Substitutions in an antibody against an archaeal cytosolic protein

The target is a cytosolic protein from Archaea, or possibly one domain of it. The binding site spans helices and loops, mixing basic side chains with tyrosines and polar groups.

Target sequence: MVDCNQEELKNKCACTYSSCSRRGKCCKCIEYHLSMNELPGCIFAKISKGAERSYNRSFKYFAKLVLDQ

Starting antibody Fv: VH: EVQLLESGGGLVQPGGSLRLSCAASGFDFEYFLISWVRQAPGKGLEWVSSINTNGGRTYYADSVKGRFTISRDNSKNTLYLQMNSLRAEDTAVYYCARDGFGSIDEDDDEDVWGQGTTVTVSS VL: QAVLTQPASLSASPGASASLTCTLRSGDSIADFDIYWYQQKPGSPPQYLLRYDLDDVKQQGSGVPSRFSGSKDASANAGILLISGLQSEDEADYYCMIKHFPALVFGGGTKLTVL

Here is the predicted structure of the unmutated complex.
Amino acid sequence: MVDCNQEELKNKCACTYSSCSRRGKCCKCIEYHLSMNELPGCIFAKISKGAERSYNRSFKYFAKLVLDQ
Amino acid sequence: EVQLLESGGGLVQPGGSLRLSCAASGFDFEYFLISWVRQAPGKGLEWVSSINTNGGRTYYADSVKGRFTISRDNSKNTLYLQMNSLRAEDTAVYYCARDGFGSIDEDDDEDVWGQGTTVTVSS
Amino acid sequence: QAVLTQPASLSASPGASASLTCTLRSGDSIADFDIYWYQQKPGSPPQYLLRYDLDDVKQQGSGVPSRFSGSKDASANAGILLISGLQSEDEADYYCMIKHFPALVFGGGTKLTVL
Repeated sequence: MVDCNQEELKNKCACTYSSCSRRGKCCKCIEYHLSMNELPGCIFAKISKGAERSYNRSFKYFAKLVLDQ
Repeated sequence: EVQLLESGGGLVQPGGSLRLSCAASGFDFEYFLISWVRQAPGKGLEWVSSINTNGGRTYYADSVKGRFTISRDNSKNTLYLQMNSLRAEDTAVYYCARDGFGSIDEDDDEDVWGQGTTVTVSS
Repeated sequence: QAVLTQPASLSASPGASASLTCTLRSGDSIADFDIYWYQQKPGSPPQYLLRYDLDDVKQQGSGVPSRFSGSKDASANAGILLISGLQSEDEADYYCMIKHFPALVFGGGTKLTVL
């Protein structure tokens, strides 16, 4: 069994939704967002602080951000 | 031009129901987070509810949870607020508001508010 | 719960400057939030003025004069809207807002009077 260090991942998470029950549980975070055609907030943080802080997590928003770079 | 137009307000007795609509035009509605914000007579602005771009995630102020339901129909460029079990304290002007993106596109750069629709809950 | 506090009223003379404060109460730091500012005139919906973002960059609303500006005062844990060269049409209610996900948190508003 692969045993990811949840406490370390929790501390490294770039998503600013601090009360999220999925912090440190990246596989659950991915499942949750993909079920809604979304990406985790940490992916938006790679583009900019503003992208992450919009809390828009949609595939369409991400595509627009990438194409406008 | 970017526009949001609310409708469906009116006078209703306590315990009653209303459905508000917000018609969007002049922008790609499906790309935006949208919220309902209300303002009671002589009072400040109060967030009511927000919805993500496809309607899969909804959020509510504690004062309206369980009574109000936000939804959107992206094919009709329309946001909705179903208000049930209305109370006197729900009396307000209700605005829909588009959240601006970050500074990626001038047209998308700022929040946009509708003109509001008035809900009066009175016996 | 995050709470933004604004003074209820402020008066200033035409041509002067007005400094409108928006203080974040609770354990949160104003440095962690974009601060949104809105103007509301009687009988009208709120109008977006500007956003002062996390990188200390002002995002001015379309058609908003440059005499409106934003900043933060870290020692007071507050956002600040500065209006220089006050004109009579600047008389309005002013609201600040932060996105404290999932909520939008508004200040109580400041009524600015230009005398």

H: and L: mark the antibody's heavy and light chains, and unprefixed residues belong to the target. Numbering is sequential along each chain. All structures and binding changes here are computed rather than measured.

Initially, CDR-H1 meets Asn56, Lys60 and Lys64, CDR-H2 lies around Met36 and Glu38, and CDR-H3 covers the helix from Tyr61 to Asp68. The light chain reaches Tyr17, Lys49, Arg53 and Tyr55. Each step is compared with the parent sequence, the best design so far, and its substitutions carry forward only if predicted affinity rises.

1. What happens with H: phenylalanine 101 to tryptophan and L: phenylalanine 101 to alanine? Predicted affinity is about the same. The larger CDR-H3 ring still rests on Tyr61 and Lys64, and the small CDR-L3 alanine still reaches Tyr17 and Tyr55. Gains elsewhere, including H:Asn54 against Met36, may offset losses such as the H:Asp108 salt bridge to Lys64.

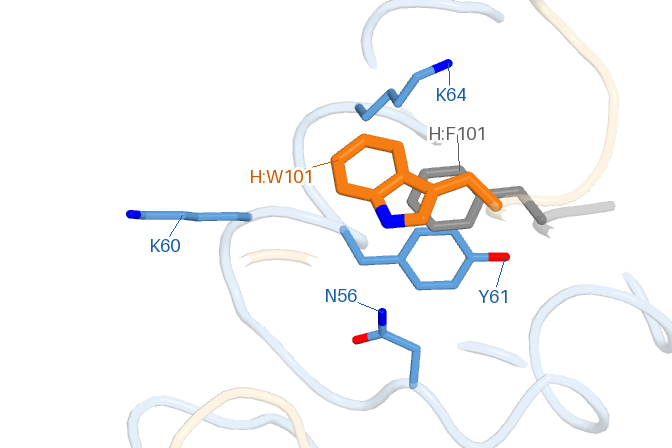
H: phenylalanine 101 (gray) to tryptophan (orange), with target residues Asn56, Lys60, Tyr61 and Lys64 in blue. Throughout, dashed lines are the polar contacts of just the one model drawn; the description keeps to bonds found in a majority of the models.

2. How do H: leucine 33 to serine and H: isoleucine 104 to asparagine fare? The predicted effect is strongly negative. In the parent sequence, H:Leu33 lies against Asn56, and H:Ile104 against Leu65 and Asp68. Making both polar plausibly removes hydrophobic support, but the variant cannot be placed reliably, and neither substitution can be blamed alone.

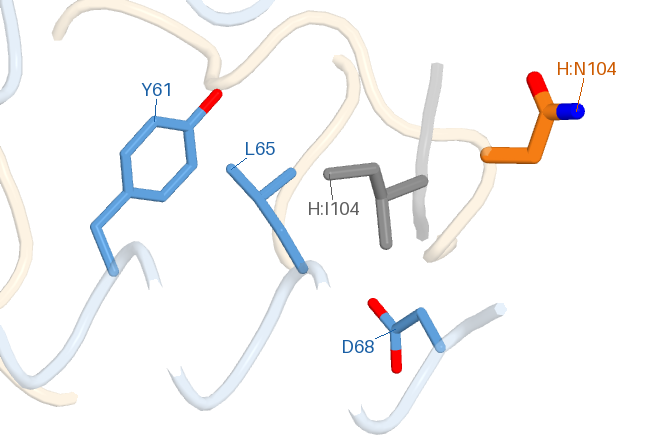
H: isoleucine 104 to asparagine, with Tyr61, Leu65 and Asp68.

3. What does H: glycine 56 to alanine do? It leaves predicted affinity essentially unchanged. The added methyl turns a glancing CDR-H2 contact with Met36 into packing, while H:Phe101 shifts from Tyr61 and Lys64 to Gly50, Arg53 and Ser54. Contacts seem to be traded without net benefit.

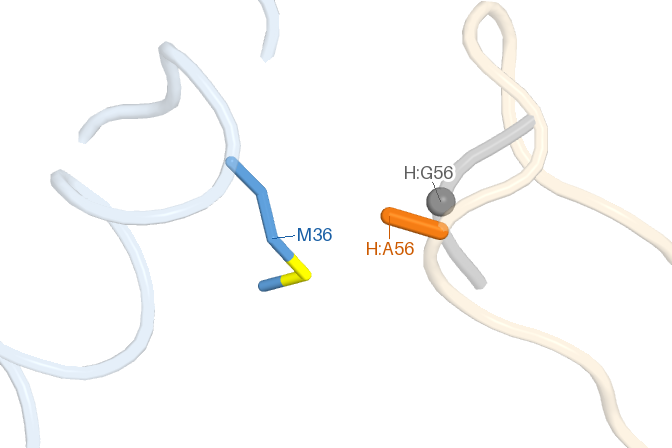
H: glycine 56 to alanine, beside Met36.

4. What follows from H: glycine 102 to proline? Predicted affinity is higher, and this becomes the parent sequence. Glycine only grazes Tyr61, whereas proline sits against Gly50 and makes a backbone hydrogen bond to Tyr61. H:Leu33 also gains Tyr55. The ring may stiffen CDR-H3 in a useful shape while filling space beside a target residue that has no side chain.

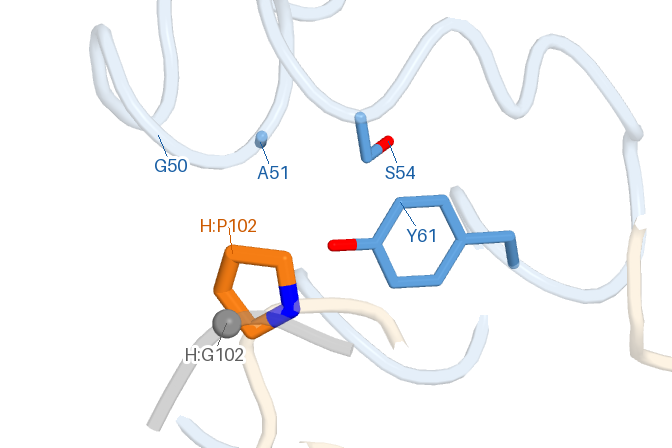
H: glycine 102 to proline, with Gly50, Ala51, Ser54 and Tyr61.

5. How does H: aspartate 105 to glutamate compare? The predicted effect is negative. Although H:Asp105 forms a salt bridge with Lys64 in the starting design, it now only brushes that lysine, as does the longer glutamate. The contacts do not explain the loss.

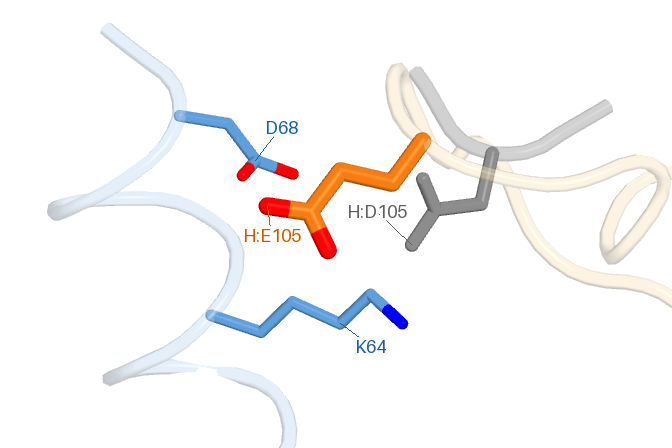
H: aspartate 105 to glutamate, with Lys64 and Asp68.

6. What about H: isoleucine 104 to tyrosine? Lower predicted affinity results. Both side chains lie against Asp68, so the aromatic ring finds no new partner. This CDR-H3 position may prefer isoleucine's compact, branched shape, though the contacts give no clear reason.

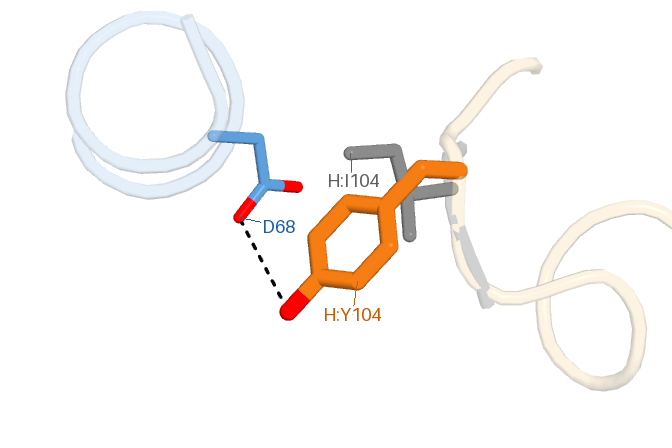
H: isoleucine 104 to tyrosine, beside Asp68.

7. What comes of H: proline 102 to leucine with L: aspartate 55 to glycine? Predicted affinity is lower. Leucine keeps the Gly50 contact and the Tyr61 hydrogen bond and adds Ser54, but H:Leu33 loses Tyr55. In CDR-L2, glycine gives up a faint contact with Lys49. Losing proline's rigidity, an acid near a lysine, or both could be responsible.

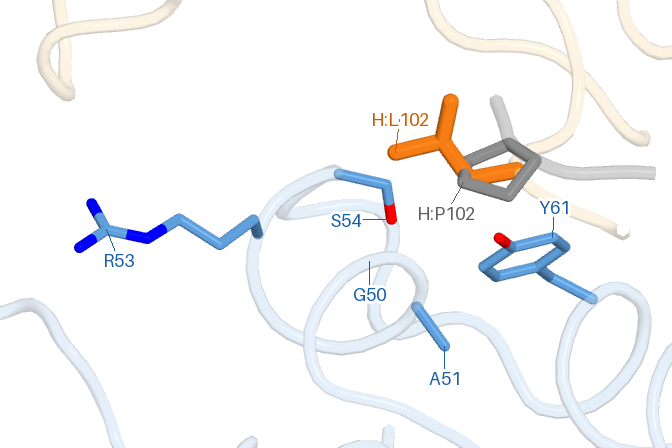
H: proline 102 to leucine, with Gly50, Arg53, Ser54 and Tyr61.

8. What does H: leucine 33 to histidine change? Its predicted effect is negative. Leucine in CDR-H1 touches both Tyr55 and Asn56, while histidine keeps only Asn56. A flat, polar ring probably fits this target loop less well than an aliphatic side chain.

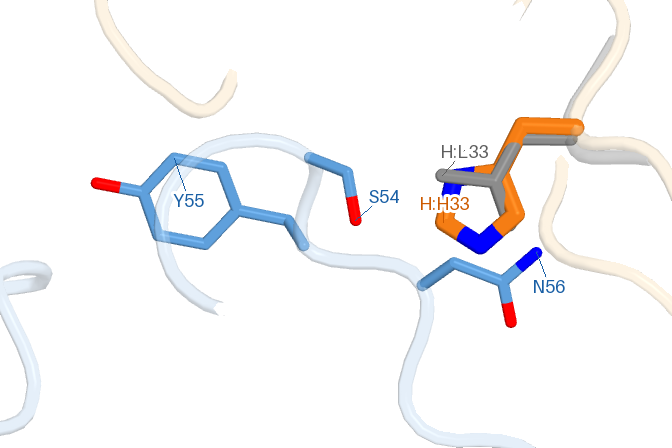
H: leucine 33 to histidine, with Ser54, Tyr55 and Asn56.

9. How do H: aspartate 99 to serine and L: leucine 54 to glutamine turn out? Together they lower predicted affinity. Serine loses a marginal CDR-H3 contact with Ser54, and glutamine loses leucine's packing against Lys49 and Arg53. Nothing new compensates, and either substitution could contribute.

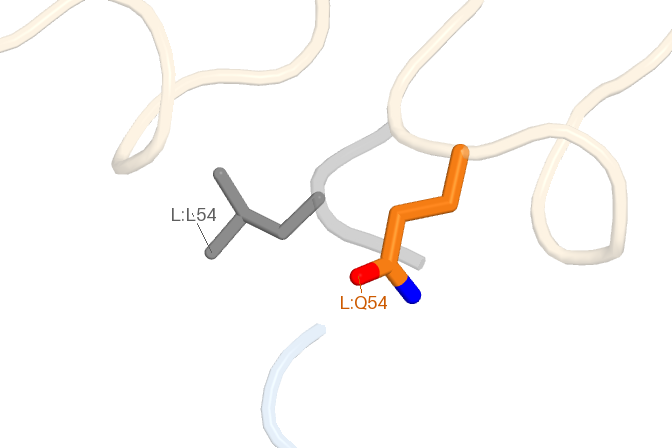
L: leucine 54 to glutamine, with the old binder laid onto the new pose and no target residue close enough to draw.

10. What happens with H: tyrosine 59 to valine and L: leucine 54 to aspartate? The predicted effect is positive, and both enter the parent sequence. Neither new residue holds a steady target contact: the CDR-H2 contacts of H:Tyr59 and H:Arg57 with Tyr32 disappear, as does the leucine's packing against Lys49 and Arg53. However, neighbouring L:Asp53 gains a salt bridge to Arg53. A more acidic CDR-L2 may suit this basic patch, although the valine's share cannot be separated.

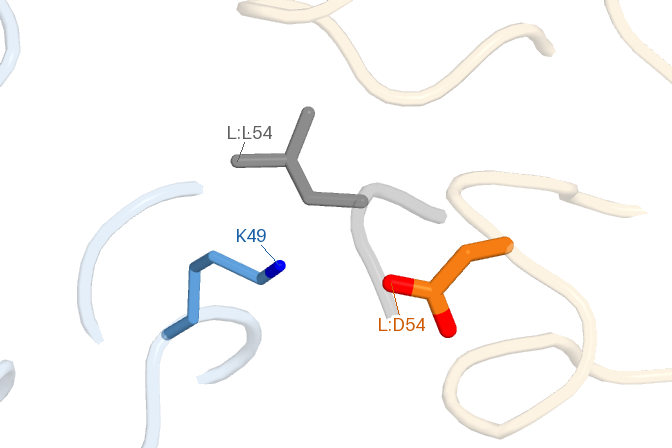
L: leucine 54 to aspartate near Lys49, with the old binder laid onto the new pose.

11. What about H: glutamate 30 to aspartate with H: phenylalanine 101 to leucine? Predicted affinity is higher, so both carry forward. The shorter acid keeps its salt bridge to Lys60, and leucine keeps Tyr61 while releasing Lys64. Nearby, H:Tyr31 gains Lys64, H:Pro102 gains Ser54, and H:Ser103 hydrogen bonds to Ser48. CDR-H3 may settle more snugly, outweighing the lost H:Asp108 salt bridge and lost heavy-chain contacts with Tyr55 and Asp68. The credit belongs to the pair.

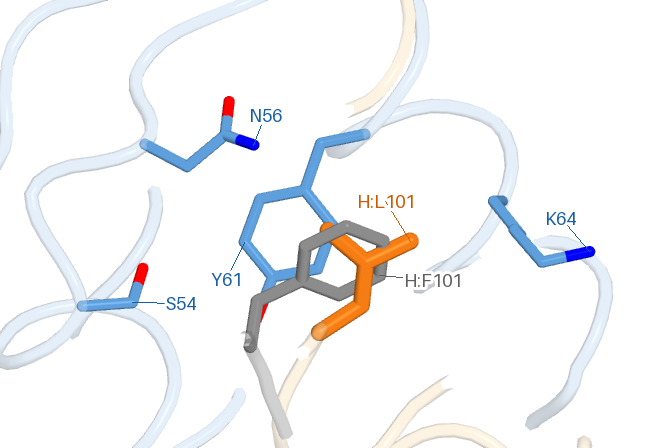
H: phenylalanine 101 to leucine, with Ser54, Asn56, Tyr61 and Lys64.

12. How do H: leucine 33 to phenylalanine and H: isoleucine 104 to leucine compare? Their predicted effect is negative. Phenylalanine adds Tyr55 to its Asn56 contact, but H:Leu104 touches only Asp68, where isoleucine now covers Tyr61, Lys64 and Leu65. Contacts with Ser48 and Ser58 also go, despite gains at Tyr32 and Asn56. Altered branching may loosen the fit on the helix, or the new ring may be too bulky.

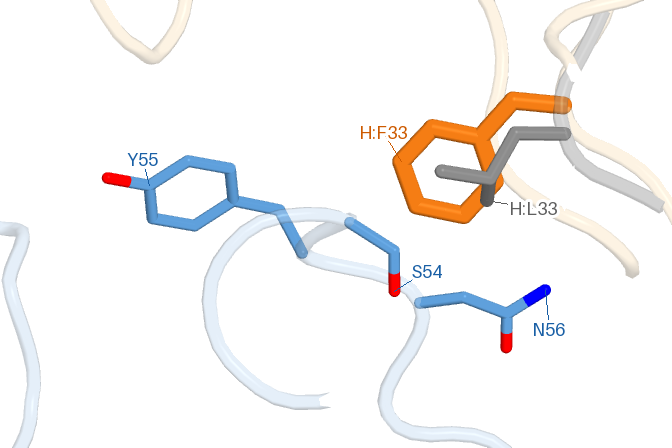
H: leucine 33 to phenylalanine, with Ser54, Tyr55 and Asn56.

13. What follows from L: aspartate 54 to serine and L: lysine 99 to isoleucine? Predicted affinity hardly moves. Serine loses only a slight touch on Lys49, and isoleucine in CDR-L3 lies against Tyr55 as lysine does. Neither charge appears essential, which cautions against crediting step 10 to the aspartate's charge alone.

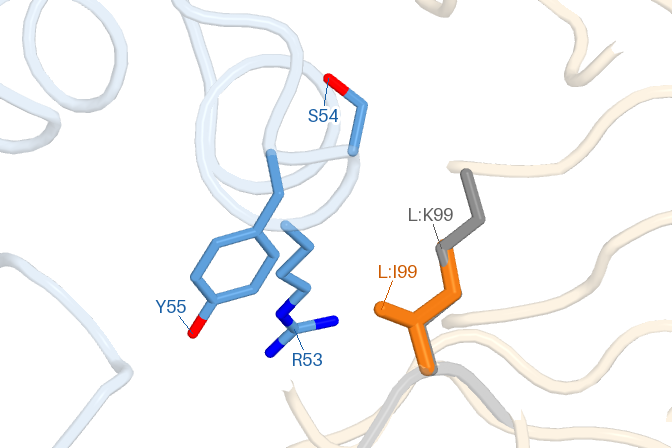
L: lysine 99 to isoleucine, with Arg53, Ser54 and Tyr55.

14. What does H: arginine 57 to tryptophan do? The predicted effect is neutral. CDR-H2 exchanges a salt bridge with Glu38 for packing against Met36, and H:Asp108 regains its bridge to Lys64. These gains and losses appear to balance.

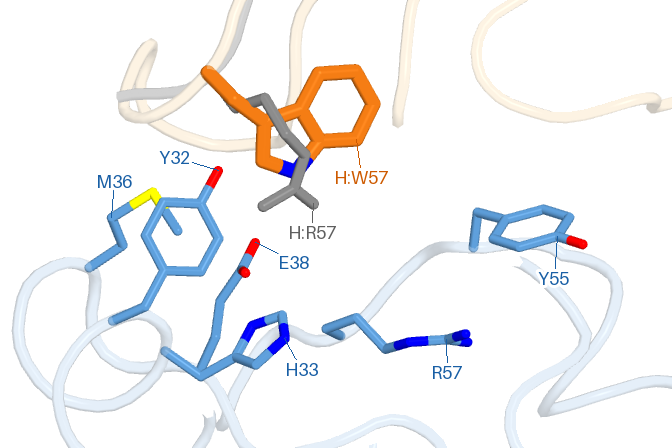
H: arginine 57 to tryptophan, with Tyr32, His33, Met36 and Glu38.

15. What comes of H: serine 103 to alanine with L: phenylalanine 101 to leucine? Predicted affinity stays roughly level. Lacking a hydroxyl, alanine loses the Ser48 hydrogen bond, while leucine preserves the contacts with Tyr17 and Tyr55. L:Asp34 gains packing against Arg53 and L:Lys99 a hydrogen bond to the Ser54 backbone, perhaps compensating.

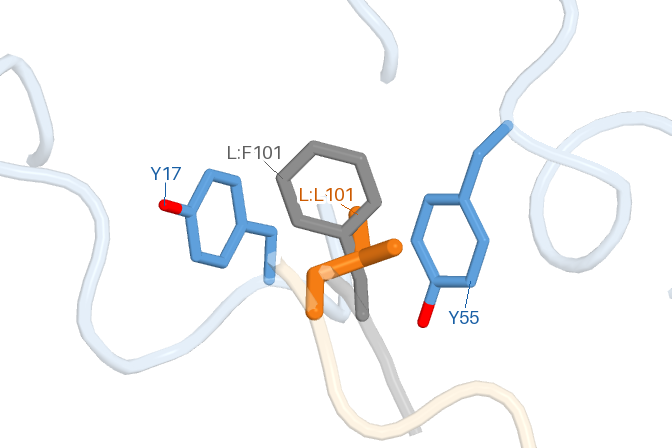
L: phenylalanine 101 to leucine, with Tyr17 and Tyr55.

16. How does H: tyrosine 31 to tryptophan fare? There is little change in predicted affinity. Tryptophan retains the backbone hydrogen bond to Asn56 and the contacts with Lys60 and Lys64, and also reaches Tyr61. Contacts lost elsewhere with Ser48, Ser58 and Lys60 may cancel that gain.

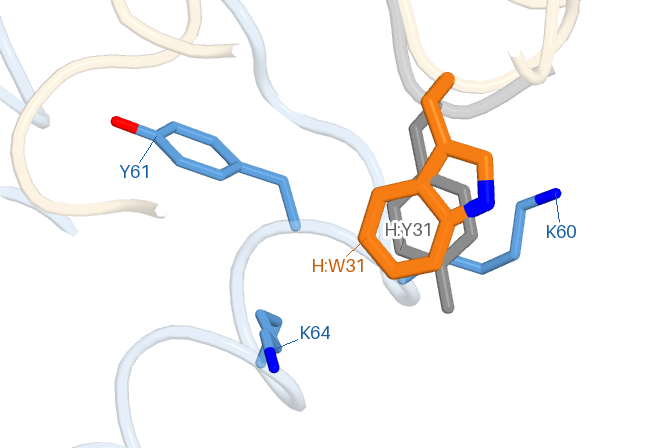
H: tyrosine 31 to tryptophan, with Lys60, Tyr61 and Lys64.

The best design comes from step 11 and carries H:Asp30, H:Val59, H:Leu101, H:Pro102 and L:Asp54. Its predicted affinity is far higher than the starting design's, and its interface is confidently modelled.

Final sequence: VH: EVQLLESGGGLVQPGGSLRLSCAASGFDFDYFLISWVRQAPGKGLEWVSSINTNGGRTVYADSVKGRFTISRDNSKNTLYLQMNSLRAEDTAVYYCARDGLPSIDEDDDEDVWGQGTTVTVSS VL: QAVLTQPASLSASPGASASLTCTLRSGDSIADFDIYWYQQKPGSPPQYLLRYDDDDVKQQGSGVPSRFSGSKDASANAGILLISGLQSEDEADYYCMIKHFPALVFGGGTKLTVL

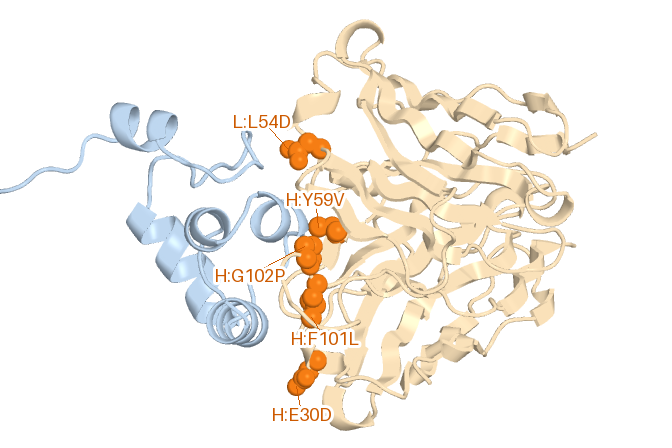
The final complex, with the target pale blue, the binder pale orange and the side chains that differ from the start as orange spheres.

The predictions favor a compact, hydrophobic CDR-H3 against Gly50, Tyr61 and Leu65. H:Pro102 is the one gain isolated by a single substitution, and it is accompanied by H:Leu101 and beta-branched H:Ile104. In CDR-H1, the favored pattern is an acid at H:30 for Lys60, an aromatic ring at H:31 along Lys60 and Lys64, and leucine at H:33 against Asn56. The best model also pairs L:Asp34 and L:Asp53 with the basic Lys49 and Arg53 patch, and hydrogen bonds H:Asn52 and H:Asn54 to Glu38 and the Met36 backbone, though no step tests these four residues.

H:56, H:57 and L:101 appear tolerant of change. The predictions disfavor histidine at H:33, tyrosine at H:104, glutamate at H:105 and, most strongly, small polar residues at H:33 and H:104 together.